# Design review: a nanobody against a SnoaL-like domain-containing protein

The nanobody covered a patch of a SnoaL-like domain-containing protein made up of a partly hydrophobic helix, the neighbouring strands and a loop rich in charged residues. All structures and changes in binding described here came from computation, and none was measured.

Target sequence: MNGFPDDVEAYYAQLAREREWSAETQQAFRASVELIRDLDRGTAARTFGARADDDGTDRLFEAVWHEREWVVVRELHVTEDGTITRYWWQRMEDEHGRLTDQALDREQWGLRPLERDDFYAAWDTPEWSLTA

Starting nanobody: QVQLVESGGGLVQAGGSLRLSCAASGSDFYVRFAGWYRQAPGKERELVAAITRLGVTVYADSVKGRFTISRDNAKNTVYLQMNSLKPEDTAVYYCNFITGRRGSSSPKDYDYWGKGTPVTVSS

A model of the two together, with the target as the first chain:
Amino acid sequence: MNGFPDDVEAYYAQLAREREWSAETQQAFRASVELIRDLDRGTAARTFGARADDDGTDRLFEAVWHEREWVVVRELHVTEDGTITRYWWQRMEDEHGRLTDQALDREQWGLRPLERDDFYAAWDTPEWSLTA
Amino acid sequence: QVQLVESGGGLVQAGGSLRLSCAASGSDFYVRFAGWYRQAPGKERELVAAITRLGVTVYADSVKGRFTISRDNAKNTVYLQMNSLKPEDTAVYYCNFITGRRGSSSPKDYDYWGKGTPVTVSS
């Protein structure tokens, strides 16, 4: 059985209700989550980058090479007030943001360089360490 | 504003094939999900096939193995190849795009529907 953990299942069920998705949209969204999970767990080439959005949010990306494009598998959002939100297969989107579901293009997006170790230093930081 | 233009419908004999196309025009959008629905007289609209941006597909059981959905992201176009058509496939076929704003982290989606293209399969 290829299910998600119960809390992940409940999260996406609630999201689908809040967004008033049809059953078909919910099924398509679930298929996308499964693909991102598989890519996140896989061994394909990875790249990292960062950009600041116009609203002052910093976005840090981890992307995997899949079928001729960089597919984002993890994304960290840091808002101006210091709030940190992690997007990945267990939380692809919420009321404030989403894991990027467009091909990641360094030139088009103006990405700053980011090293793997710097990404995971930020990703693994406990919430209390960032807000005190 | 996004507008959808469907094409490829018409009259065909049972056992035949048709290919439906649905193209989206507009700027500053990307297609998150695309799909084909159909509605026969006196019946509720039903999903036929859907495809995600990354090419993951979903099919109604009644069309599995006969219909193939595909997309061309560069043209913002989705296709439905319908083979081995049966009279029960007779319906108006509608394309549906769920879009997001290009480059944005916003979770807001926009739902667009084509006007429909009739498909009639004669015995």

Numbering runs sequentially along each chain and follows no antibody scheme. The binder's CDR2 lay mainly along the target helix around A28 to L35, while CDR1 and CDR3 met the target loop from E93 to Q102. Each step modified the best design so far and was compared with it.

## 1. A50N

The binder's A50, in CDR2, had no lasting contact with the target. With asparagine there, the design was predicted to bind better, and the substitution was kept. N50 only grazed the target's E24, T25 and A28. It may have filled a little space beside the helix, but such light contacts do not clearly explain the gain.

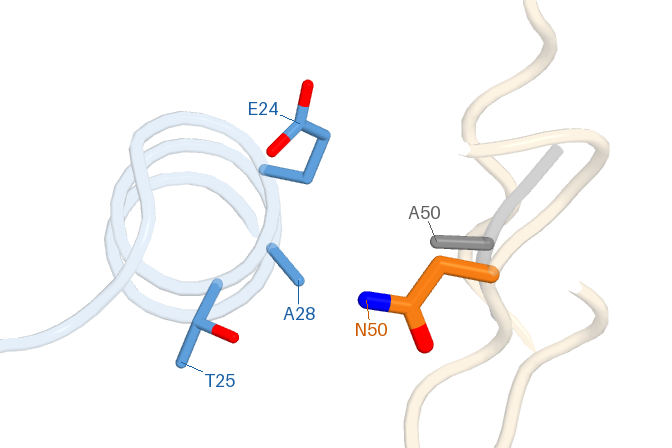
A50N beside target E24, T25 and A28, with the old side chain gray, the new one orange and target residues blue. These views use one predicted model apiece and draw its polar contacts as dashes; only those that persist from model to model count as bonds in the text.

## 2. S105L

In CDR3, S105 rested against the target's R59 and formed a backbone-to-backbone hydrogen bond with R98. Leucine ranked lower. It reached target T57 as well as R59, but the R98 bond disappeared, as did one from binder G103 to R59. The branched side chain probably displaced the loop.

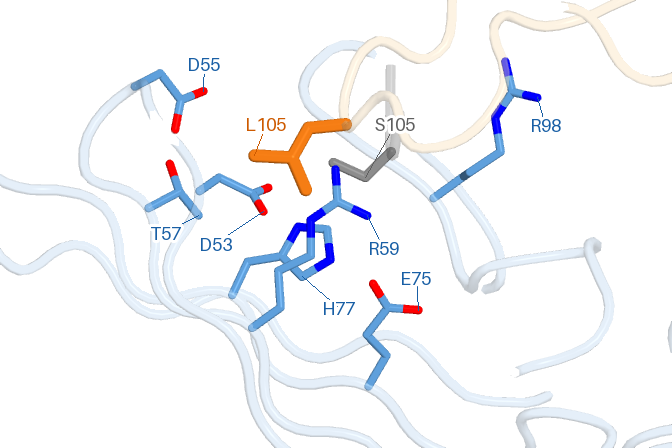
S105L with target T57, R59 and R98.

## 3. R32D

The binder's R32, in CDR1, formed salt bridges with target E93 and D101, while lying close to the like-charged R19 and R98. The aspartate variant was predicted to bind far worse and could not be placed reliably on the target. Reversing the charge presumably turned two attractions into repulsions.

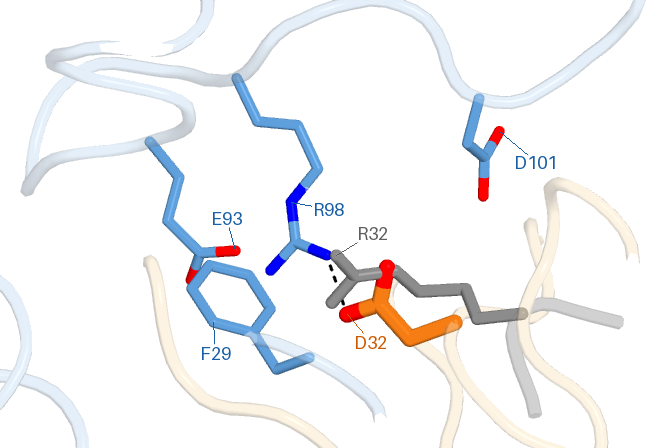
R32D with target E93, R98 and D101.

## 4. S104D

S104, in CDR3, brushed the target's R59 and Q102. Aspartate ranked lower. It kept only faint contact with Q102 and formed no salt bridge with R59, so its charge may have carried a desolvation cost with nothing in return.

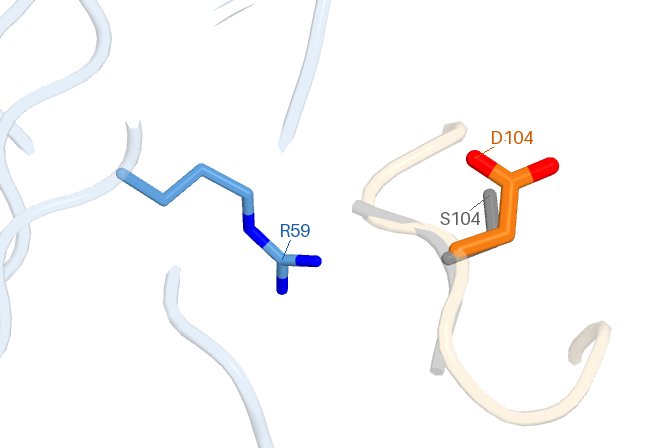
S104D near target R59.

## 5. R102T and S105N

In CDR3, the binder's R102 lightly touched target Q102 and Q108, while S105 met R59 and R98. Together the substitutions left the ranking about level and were not kept. T102 still skimmed Q102. N105 preserved the R59 contact and R98 backbone bond, hydrogen-bonded to D53 and leaned on H77. Either both changes were neutral or they cancelled out.

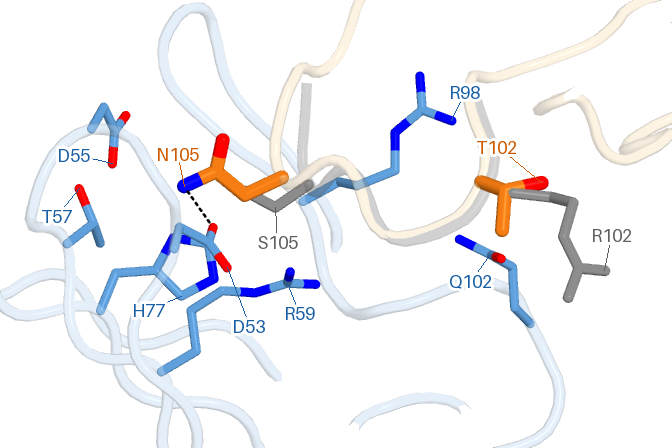
R102T and S105N with target D53, R59, H77, R98 and Q102.

## 6. P107Y

The binder's P107, in CDR3, nestled against target E95, H96 and G97, with its backbone hydrogen-bonded to R98. Tyrosine ranked far lower. The bond survived, but the ring lay against R19, D94 and E95, leaving H96 and G97. Compact, rigid proline probably fitted this bend in the target loop better.

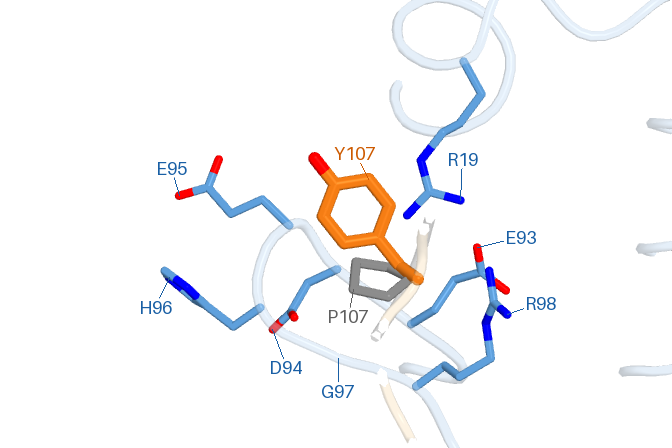
P107Y with target R19 and the E93 to R98 loop.

## 7. Y30H

Y30, in CDR1, hydrogen-bonded to the target's R98 and lay against D101 and Q102. Histidine was predicted to bind worse. It made hydrogen bonds to D101 and Q102 but lost the R98 bond and the packing against D101, suggesting that the smaller ring covered this site less well.

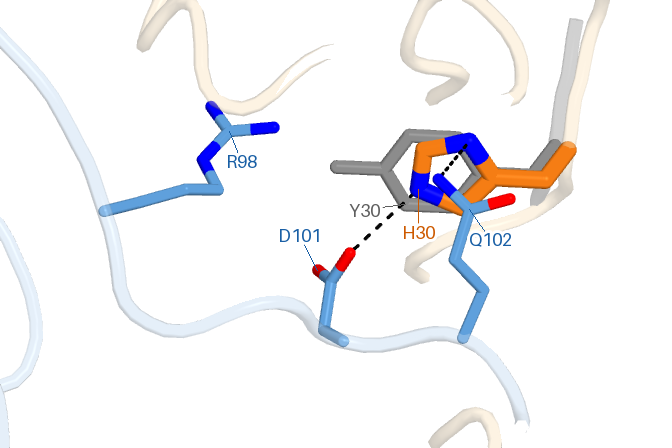
Y30H with target R98, D101 and Q102.

## 8. G103F

The binder's G103, in CDR3, hydrogen-bonded through its backbone to target R59 and Q102. Phenylalanine ranked higher and joined N50 in the best design so far. Both bonds remained, and the ring settled against target Q108 and W109. It likely buried surface that glycine had left open, without disturbing the backbone.

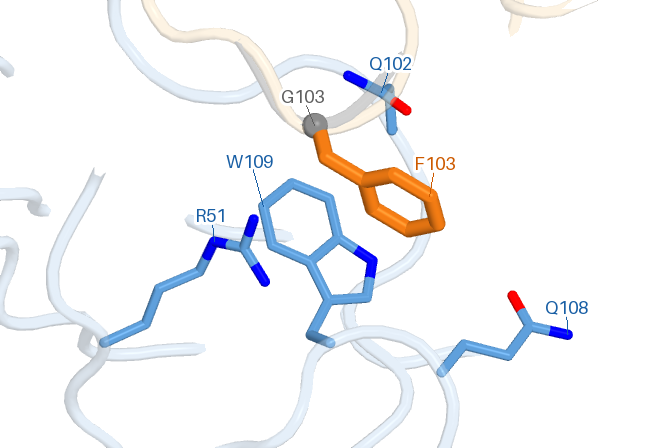
G103F with target R51, Q102, Q108 and W109.

## 9. L54M

L54, in CDR2, sat against the target's hydrophobic L35 and V71. Methionine made no appreciable difference to predicted binding, so leucine stayed. M54 touched the same two residues, suggesting that either nonpolar side chain suited this patch.

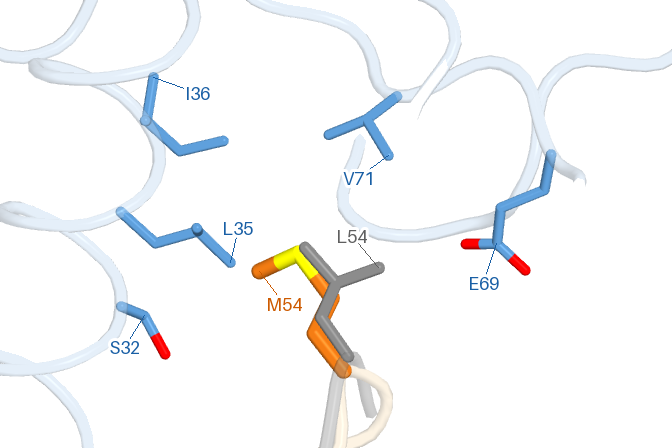
L54M with target L35, I36 and V71.

## 10. F103W

The binder's F103 combined backbone bonds to target R59 and Q102 with ring contacts to Q108 and W109. With tryptophan, the design ranked lower. The ring contacts persisted, but the Q102 bond was lost, perhaps because the larger ring pushed the backbone aside.

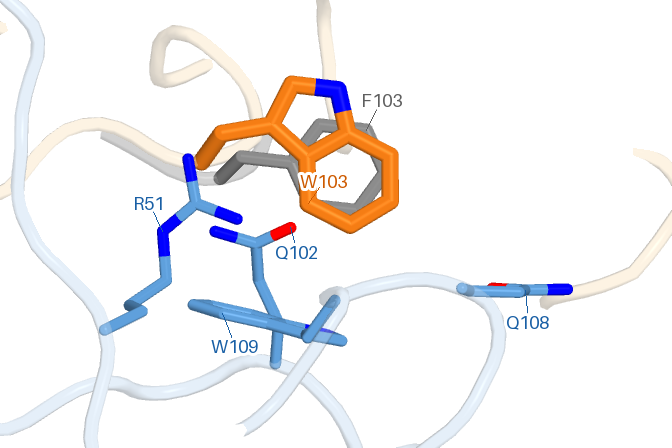
F103W with target R51, Q102, Q108 and W109.

## 11. Y30H and D109A

The binder's Y30 now hydrogen-bonded to both target R98 and D101 and lay against D101 and Q102. D109, in CDR3, formed a salt bridge with R98 near the like-charged E93. The pair of substitutions was predicted to bind worse. H30 bonded to R98 and Q102 but left D101, and A109 made no stable contact. The binder's R32–D101 salt bridge and P107–R98 bond also vanished. Since Y30H had already ranked lower alone, the effect of D109A remained uncertain.

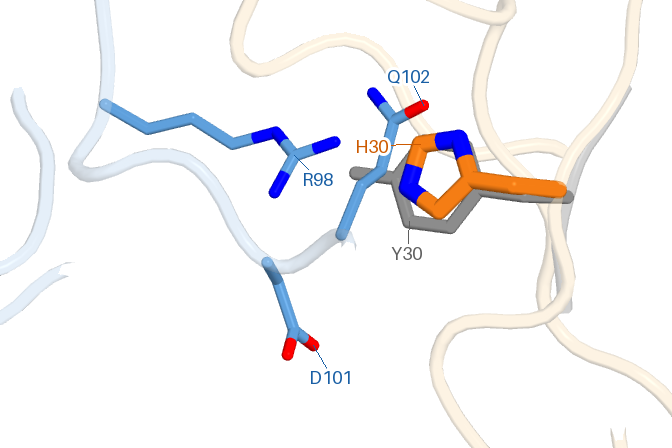
Y30H with target R98, D101 and Q102.

## 12. R53L

R53, in CDR2, formed a salt bridge with target E69, hydrogen-bonded to the D101 backbone and rested against D101 and Q102. Leucine ranked lower. It kept the packing but neither polar interaction, which may have left a greasy side chain poorly matched to polar neighbours.

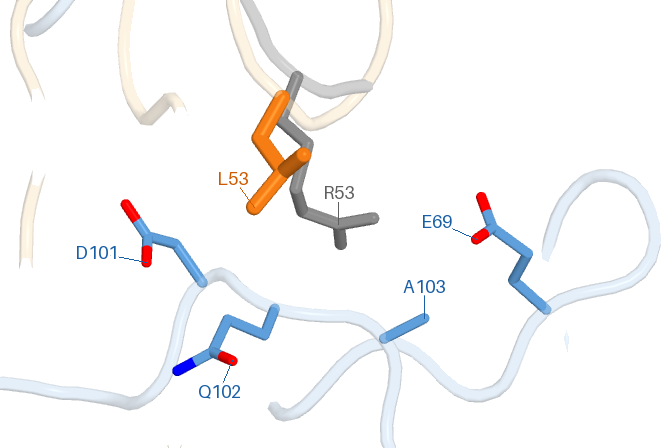
R53L with target E69, D101 and Q102.

## 13. R32D and F33Y

In CDR1, R32 paired with target E93 and D101, and F33 lay against the helix at A28 and F29. The double substitution was predicted to bind far worse, and no dependable arrangement of the complex emerged. R32D alone had done the same, so charge reversal was the likely cause and F33Y could not be judged.

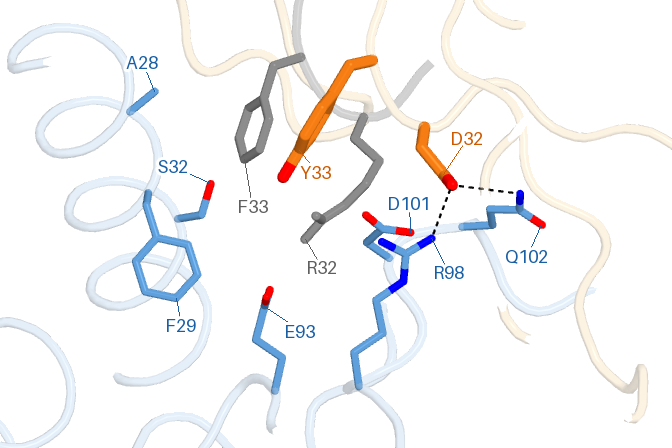
R32D and F33Y with target A28, F29, E93 and D101.

## 14. P107Y

In the design now carrying F103, P107 still met target E95, H96 and G97 and bonded to R98. Tyrosine ranked lower here too, though by less than before. It touched R19 and E95 and kept the R98 bond, but again left H96 and G97, supporting the idea that proline's shape mattered.

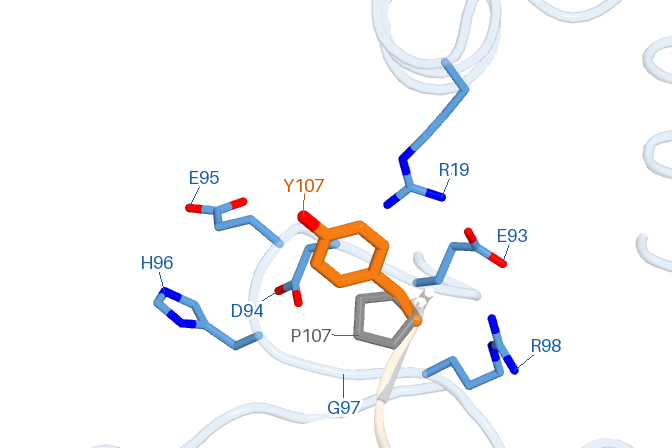
P107Y with target R19, E95, H96, G97 and R98.

## 15. R53T and V56M

In CDR2, R53 engaged target E69, D101 and Q102, while V56 touched A31 and L35. This combination was predicted to bind better and was kept. T53 only grazed D101, and M56 lay against A31 and S32. Three other binder residues gained helix contacts: F33 with T25, L54 with I36, and T52 through a hydrogen bond to S32. A closer fit along the helix may have outweighed the lost salt bridge, but neither substitution was tried alone.

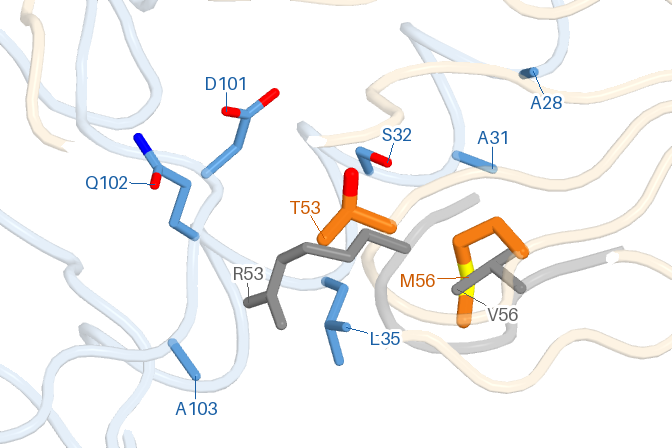
R53T and V56M with target A31, S32, L35 and D101.

## What this target wants from a binder

The best design overall carried A50N, R53T, V56M and G103F. It ranked far higher than the start, and its interface was modelled with confidence.

Final nanobody: QVQLVESGGGLVQAGGSLRLSCAASGSDFYVRFAGWYRQAPGKERELVANITTLGMTVYADSVKGRFTISRDNAKNTVYLQMNSLKPEDTAVYYCNFITGRRFSSSPKDYDYWGKGTPVTVSS

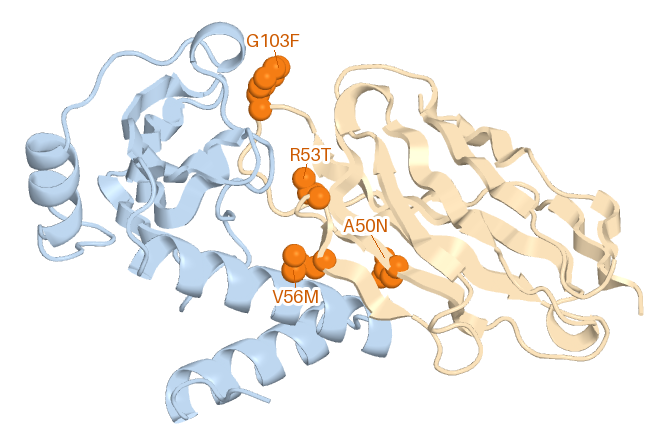
The final complex, with the target pale blue, the binder pale orange and side chains that differ from the start as orange spheres.

At the target's charged loop, the predictions favored a positive side chain at binder position 32 to pair with E93 and D101, tyrosine at 30 to span R98 to Q102, and proline at 107 against E95 to G97. Binder D109 added a salt bridge to R98, though its value was never isolated.

Elsewhere in CDR3, they favored phenylalanine at 103 against target Q108 and W109, and a small polar residue at 105, with the backbone bonds to R59, R98 and Q102 intact.

Along the helix, they favored asparagine at binder position 50, leucine or methionine at 54, and threonine at 53 together with methionine at 56. The binder's F33, L47, T52 and V58 completed that face.

The predictions argued most strongly against aspartate at 32 and tyrosine at 107. They also disfavored histidine at 30, leucine at 53 or 105, tryptophan at 103 and aspartate at 104. In CDR3, added bulk helped only where the existing contacts survived.